Tuning a nanobody against a bacterial T9SS domain

The target was a bacterial T9SS C-terminal target domain-containing protein, possibly just one domain of it. The nanobody's site lay mostly on beta strands, where its CDR3 loop paired with the target backbone.

Target sequence: MASVSPNPFNPTAMISYDLPEAADVKLTVYNVAGAEVAQLVNGRRDAGSHVVAFDGSHLASGVYLYKLQAGNLTFTEKMILLK

Starting nanobody (VHH): EVQLVESGGGLVQAGDSLRLSCTASGRTSSILAMAWFRQAPGKEREFVSVIVWAIGYTDYADSVRGRFSISADSAKNTVYLQMNSLKPEDTAVYYCAVGIGTVFPVGDREENYAHWGQGTQVTVSS

Modelled complex:
């Protein structure tokens, strides 16, 4: 489970995610062409709620995707940067 | 380099209020979050509160939730900690810390904060 706030964001967003158990987490932002533009989390995290802040000031306005991989779980959603 | 200066500490009685300030200077444009930690004598330093500058998200340790309030004045590069209903257990050196960069894991882990202030002593007598 993950969400982004605010959405659209300008230029800072928080991505919140919940882990039912400790896992190795990879949280990545892609552009619509599928290229990775940021890595927000890459490492072990305990069970529970987590928040990561992301400053997108170096990116162009537009639609991006964030992908959360935690253990066997994968979650992908869009986020909108509106500068 | 970012420099942090805390102020506002002092000696008060249980039930009193204090307001701490932390002013950042230097390369402040990369600051994403500011936090307060505290260390009581003989104890490990513990998380108190954090604010994400740009969006005003705040979080608190359970032991202070409802009594302490964090706020920021980004035009002055300053974060405040309003401490109400102080207890002797709140006696500690209070440290300001900053999270920098384009990505910051918001939370209570000291190792994620890049720069720290010198600390300001708060003493609450019973």
């Amino acid at each position: 489970m993950a969400s982004v706030s605010p959405n659209p964001f300008n230029p800072t967003a928080m991505i919140s995610y919940d882990l039912p158990e400790a896992a190795d987490v990879k949280l990545t932002v892609y552009n619509v062409a599928g290229a990775e533009v940021a890595q927000l989390v890459n490492g072990r995290r305990d069970a529970g709620s987590h928040v990561v802040a992301f400053d997108g000031s170096h990116l162009a306005s537009g639609v991006y995707l964030y992908k959360l991989q935690a253990g066997n779980l994968t979650f992908t959603e869009k986020m909108i940067l509106l500068k | 380099e970012v420099q942090l200066v805390e102020s506002g500490g002092g000696l008060v009685q249980a039930g009193d209020s204090l307001r701490l300030s932390c002013t950042a200077s230097g390369r402040t444009s990369s600051i994403l979050a500011m936090a307060w930690f505290r260390q009581a004598p003989g104890k490990e330093r513990e998380f108190v509160s954090v604010i994400v500058w740009a969006i005003g998200y705040t979080d608190y340790a359970d032991s202070v939730r409802g009594r302490f309030s964090i706020s920021a004045d980004s035009a002055k590069n300053t974060v405040y900690l309003q401490m109400n209903s102080l207890k002797p257990e709140d006696t500690a050196v209070y440290y300001c810390a900053v999270g920098i960069g384009t990505v910051f894991p918001v939370g209570d882990r000291e190792e994620n904060y890049a720069h720290w202030g010198q600390g300001t002593q708060v003493t609450v007598s019973s």

Residues are numbered sequentially along each chain, not by an antibody scheme. At the start, Thr102, Phe104 and Val106 in CDR3 formed backbone hydrogen bonds with target Asp55, Ala53 and Val51, respectively, while Val103 rested against target Leu40. In CDR2, Ala54, Ile55 and Tyr57 together covered target Thr12 and Met14, and Leu32 in CDR1 touched target Ala53.

Nothing was measured in a lab: the structures were predicted, and each effect was judged by how the model rated the interface.

1. Changing Ile55 to Val in CDR2 made the modelled interaction stronger. The shorter side chain still met target Thr12 and Met14, and new contacts appeared between binder Val52 and target Met14, and between binder Tyr57 and target Val51. Trimming one carbon may have let the loop settle closer. This variant became the baseline, the best design so far.

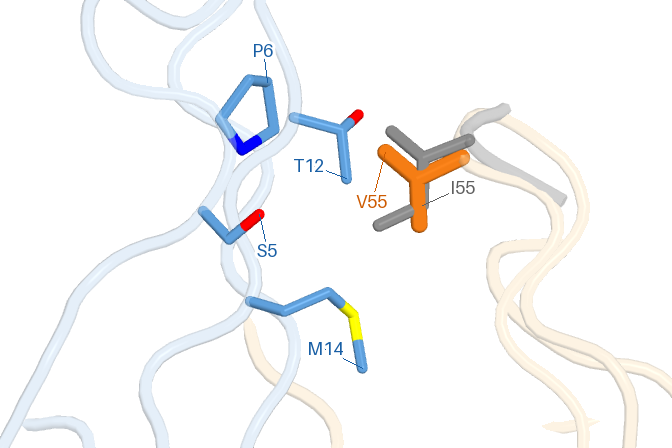
Ile55 to Val, with the old side chain in gray, the new one in orange, and target Ser5, Pro6, Thr12 and Met14 in blue. Dashes in these pictures mark polar contacts in a single prediction; the text follows the consensus of the predictions, so the two can differ.

2. Val103 to Leu, in CDR3, left the modelled interaction much weaker. Valine had sat against target Leu40 and Phe54, but with leucine the nanobody could not be placed reliably. Both residues are hydrophobic, so size or shape was the likelier problem.

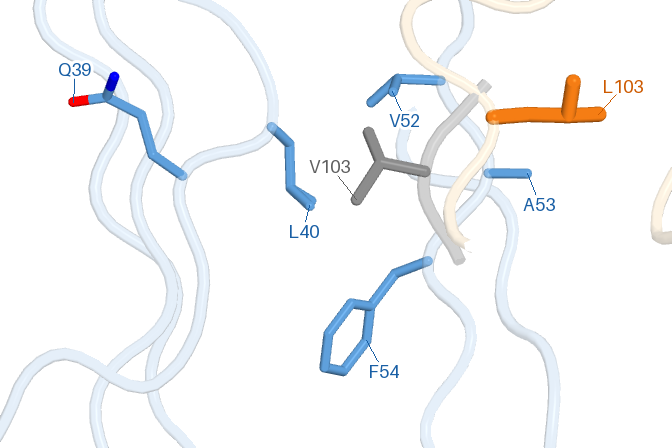
Val103 to Leu, near target Leu40 and Phe54.

3. With Val103 to Met, the modelled interaction also weakened sharply, and no dependable complex emerged. Even a flexible chain could not replace valine against target Leu40 and Phe54, suggesting a need for a compact, beta-branched residue, a type that favors strands. Val103 stayed.

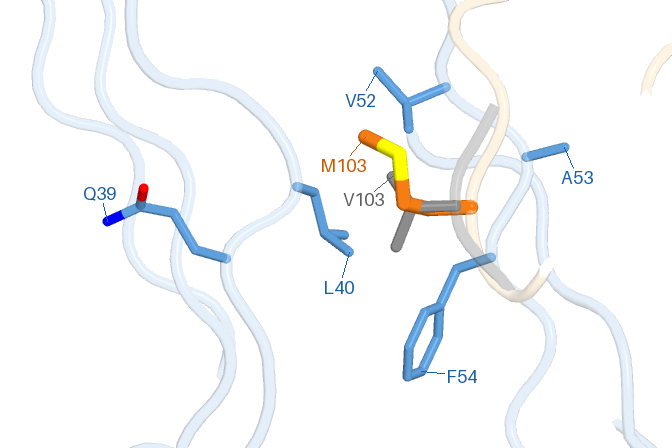
Val103 to Met, near target Leu40 and Phe54.

4. Arg109 to Gly in CDR3 weakened the modelled interaction. Neither residue touched the target consistently, although binder Tyr57 lost its contact with target Val51. Glycine may have loosened the loop, but the contacts offered no direct explanation. Arginine was retained.

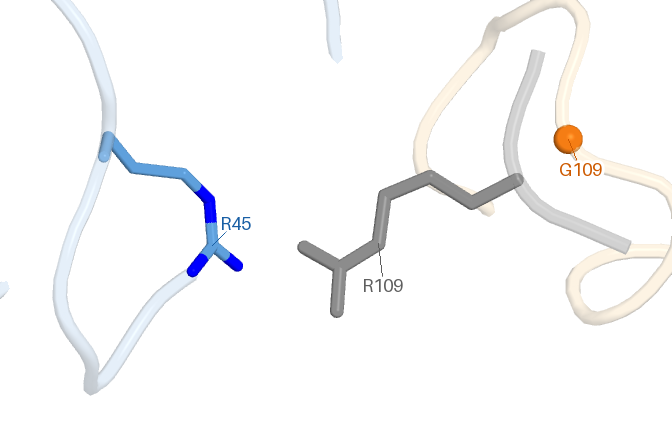
Arg109 to Gly, shown with target Arg45.

5. The modelled interaction grew stronger with Pro105 to Glu in CDR3. Proline had only grazed target Val51 and Val52, whereas glutamate lay against target Val41 and Val52 and formed a salt bridge with target Arg45. Its carbon stem and negative tip probably suited this hydrophobic patch bordered by positive charge. Glu105 joined Val55 in the baseline.

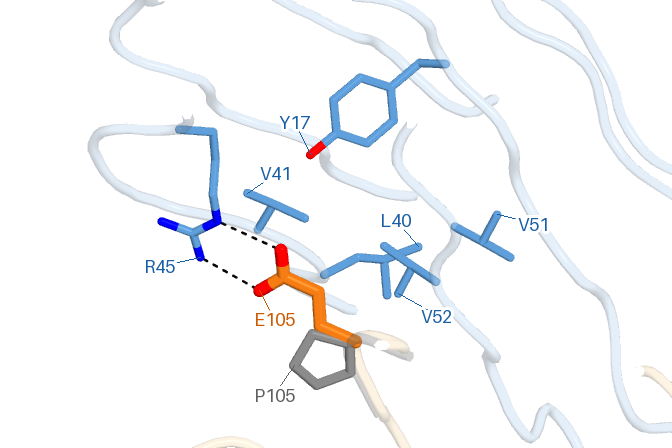
Pro105 to Glu, among target Val41, Arg45, Val51 and Val52.

6. Glu105 to Phe made the modelled interaction far weaker. The model found no convincing arrangement for the complex, leaving no new contacts to interpret. Phenylalanine cannot form the salt bridge with target Arg45, and its rigid ring may also have fitted poorly.

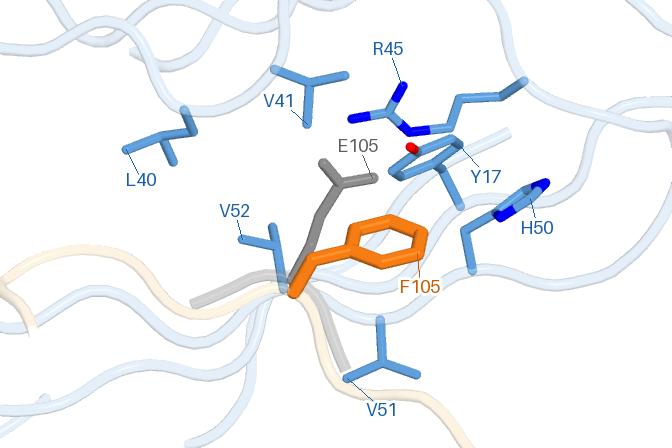
Glu105 to Phe, near target Val41, Arg45 and Val52.

7. After Thr102 to Ser in CDR3, the modelled interaction was essentially unchanged. Both residues hydrogen-bonded to target Asp55 backbone to backbone, which apparently did not require threonine's extra methyl group. The baseline kept threonine.

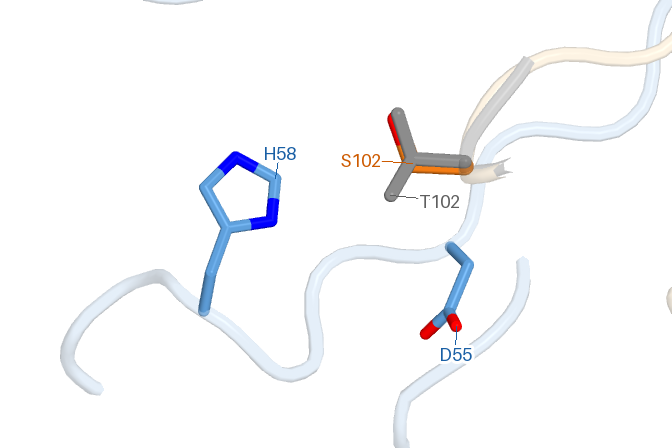
Thr102 to Ser, beside target Asp55 and His58.

8. A much weaker modelled interaction followed Glu105 to Trp. Tryptophan lay against target Arg45 and Val52 and hydrogen-bonded to the backbone of target Leu40, but the salt bridge and the contact with target Val41 disappeared. As with phenylalanine, aromatic bulk seemed a poor trade for a complementary charge, and Glu105 remained.

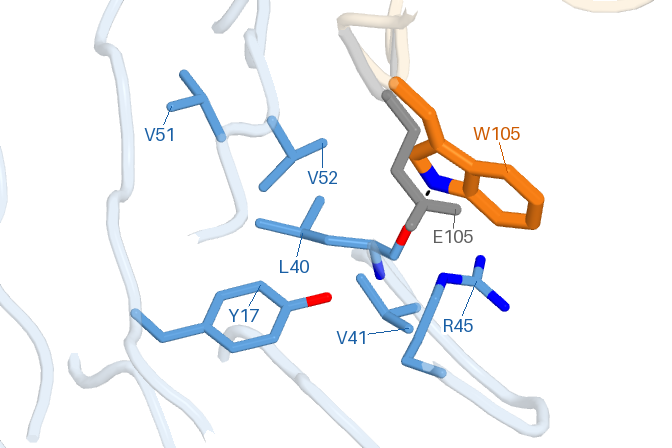
Glu105 to Trp, with target Leu40, Val41, Arg45 and Val52.

9. Phe104 to Gly in CDR3 greatly weakened the modelled interaction, and the nanobody's placement became uncertain. Phenylalanine's hydrogen bond to target Ala53 came from its backbone, which glycine could supply in principle. Removing the side chain may have made this stretch too flexible or taken away support within the loop.

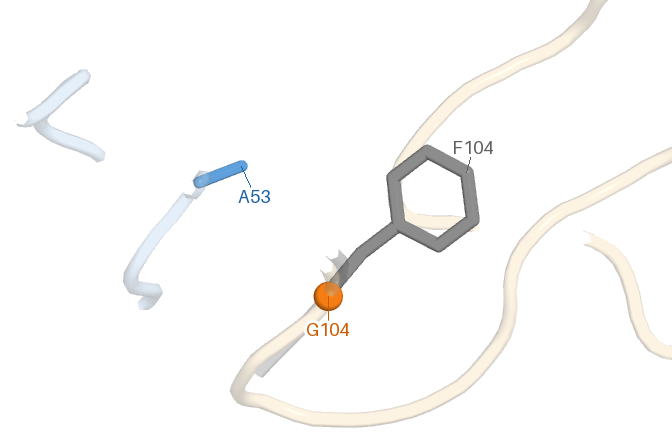
Phe104 to Gly, opposite target Ala53.

10. Phe104 to Trp weakened the modelled interaction too, though less severely. The backbone bond to target Ala53 survived, so the contacts did not account for the decline. Perhaps a larger ring supported the loop but fitted less neatly. Phenylalanine stayed in place.

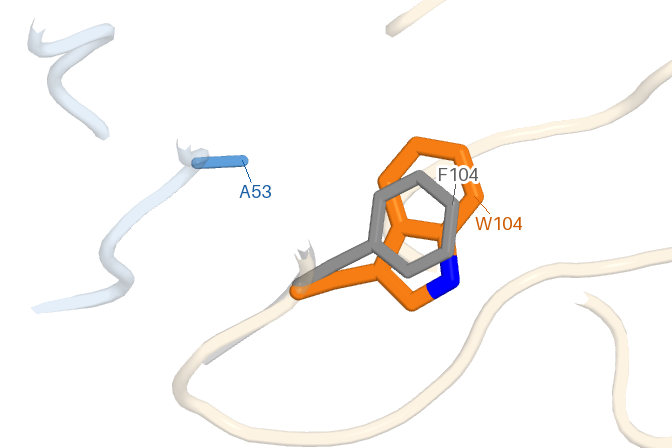
Phe104 to Trp, opposite target Ala53.

11. In CDR1, Leu32 to Glu gave a weaker modelled interaction. Leucine's packing against target Ala53 was lost, and the new carboxylate sat near target Asp55, where like charges probably repelled. Binder Thr102 gained packing against that aspartate, evidently without making up the difference, and the substitution was dropped.

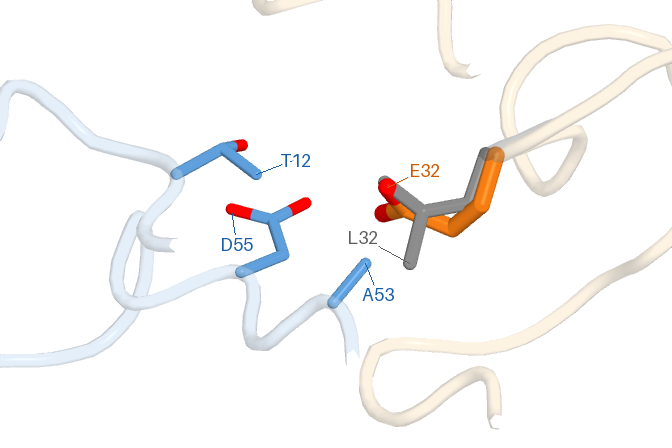
Leu32 to Glu, near target Thr12, Ala53 and Asp55.

12. The modelled interaction held about level with Tyr57 to Trp in CDR2. Tryptophan spanned target Met14 and Val51 just as tyrosine had, suggesting that either broad aromatic ring could cover this hydrophobic surface. Tyrosine remained in the baseline.

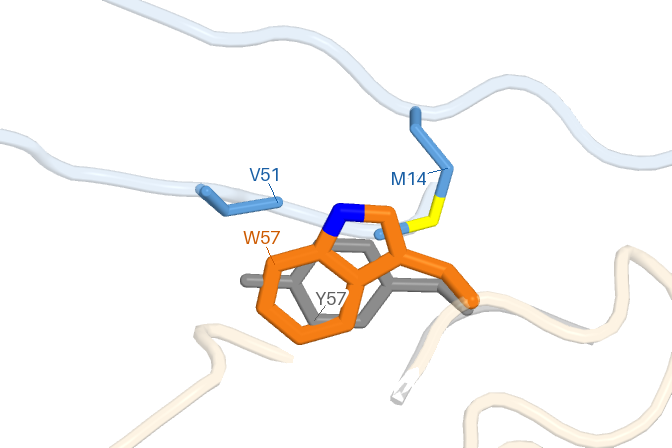
Tyr57 to Trp, beside target Met14 and Val51.

13. Tyr57 to Glu left the modelled interaction far weaker. Glutamate still touched target Met14 but no longer reached target Val51. A narrow, charged side chain was probably a poor cover for these nonpolar residues.

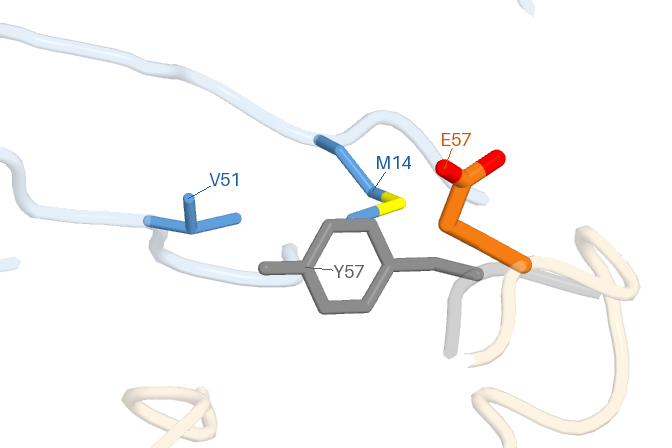
Tyr57 to Glu, beside target Met14 and Val51.

14. With Tyr57 to Ile, the modelled interaction again became much weaker. Contact with target Met14 persisted while that with target Val51 vanished. Since isoleucine is nonpolar, charge alone could not explain the losses at this position, and reach or ring shape seemed more important.

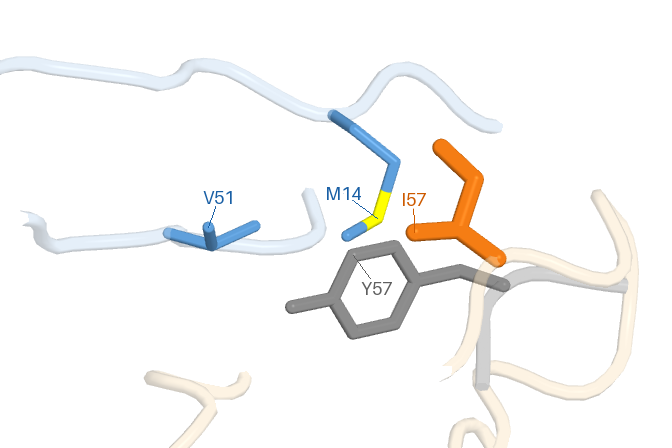
Tyr57 to Ile, beside target Met14 and Val51.

15. Changing the binder's Val52 to Ile in CDR2 made little difference to the modelled interaction. Its packing shifted from target Met14 to target Ala53, apparently an even exchange of hydrophobic contacts. The baseline kept valine.

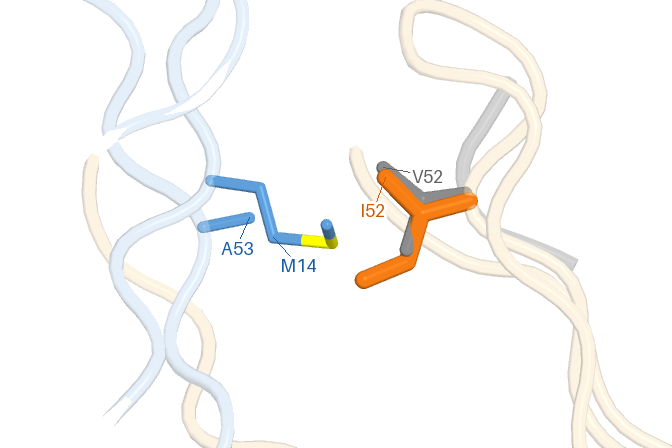
Binder Val52 to Ile, with target Met14 and Ala53.

16. Tyr57 to Val sharply weakened the modelled interaction. Like glutamate and isoleucine, valine retained target Met14 and lost target Val51. Of the residues tried here, only the aromatic ones bridged both, and Tyr57 was carried forward.

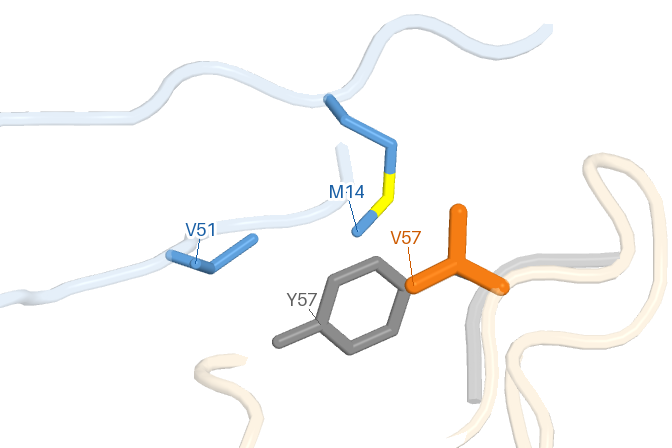
Tyr57 to Val, beside target Met14 and Val51.

17. Ala33 to Gly in CDR1 strengthened the modelled interaction. Neither residue made a lasting target contact, but binder Thr102 now met target His58, and binder Arg109 came close to target Arg45, a potentially repulsive pairing. Removing the methyl group may have let the loops shift, though the contacts did not settle the cause. Gly33 entered the baseline.

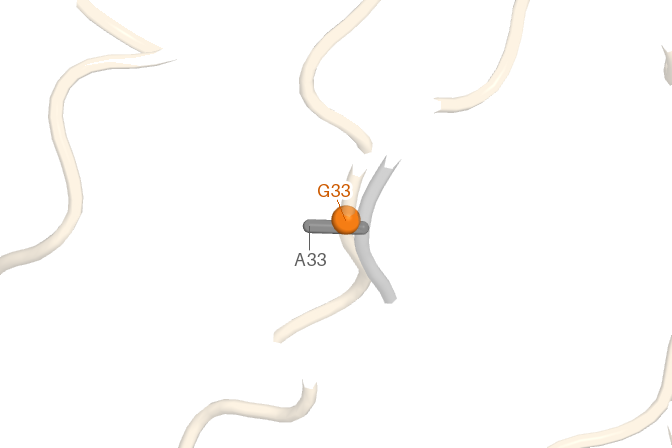
Ala33 to Gly, with no target residue close enough to be drawn.

18. Leu32 to Ile left the modelled interaction about where it was. In this baseline, leucine touched target Ala53 and Asp55, while isoleucine touched only Ala53. An uncharged hydrophobic contact with that alanine appeared sufficient. Leucine was kept.

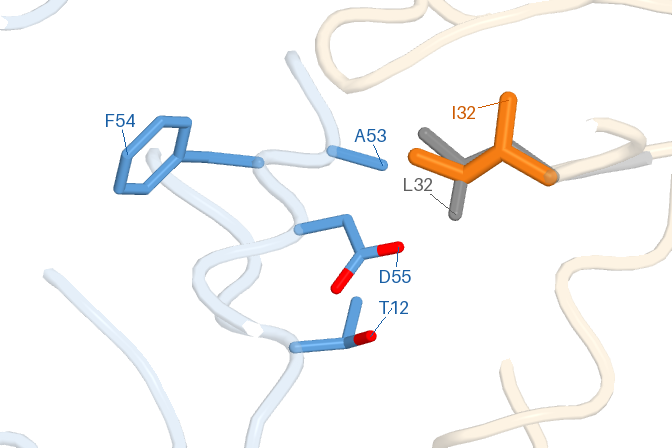
Leu32 to Ile, near target Thr12, Ala53, Phe54 and Asp55.

The best design overall was variant 17, which combined Ile55 to Val, Pro105 to Glu and Ala33 to Gly. Its modelled interaction was far stronger than the starting nanobody's, and its interface was predicted with confidence.

Final nanobody: EVQLVESGGGLVQAGDSLRLSCTASGRTSSILGMAWFRQAPGKEREFVSVIVWAVGYTDYADSVRGRFSISADSAKNTVYLQMNSLKPEDTAVYYCAVGIGTVFEVGDREENYAHWGQGTQVTVSS

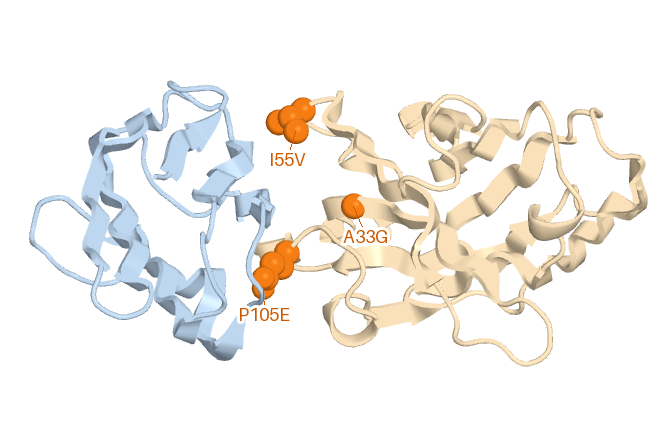
The final complex, with the target in pale blue, the binder in pale orange and the side chains that differ from the start as orange spheres.

For this target, the predictions favored a CDR3 that paired its backbone with target Asp55, Ala53 and Val51 through binder positions 102, 104 and 106. Along that stretch, they accepted threonine or serine at 102 and preferred compact valine at 103, phenylalanine at 104, and glutamate at 105 to meet target Arg45. In CDR2, they favored valine over isoleucine at 55, allowed either at 52, and called for an aromatic ring at 57 spanning target Met14 and Val51. In CDR1, leucine or isoleucine suited position 32, and glycine at 33 seemed to help indirectly.

The predictions argued against longer side chains at binder position 103, aromatic bulk at 105, smaller nonaromatic residues at 57, and a negative charge at 32 beside target Asp55. They also disfavored glycine or tryptophan at 104 and glycine at 109, where the original side chains may have helped hold the loop in shape.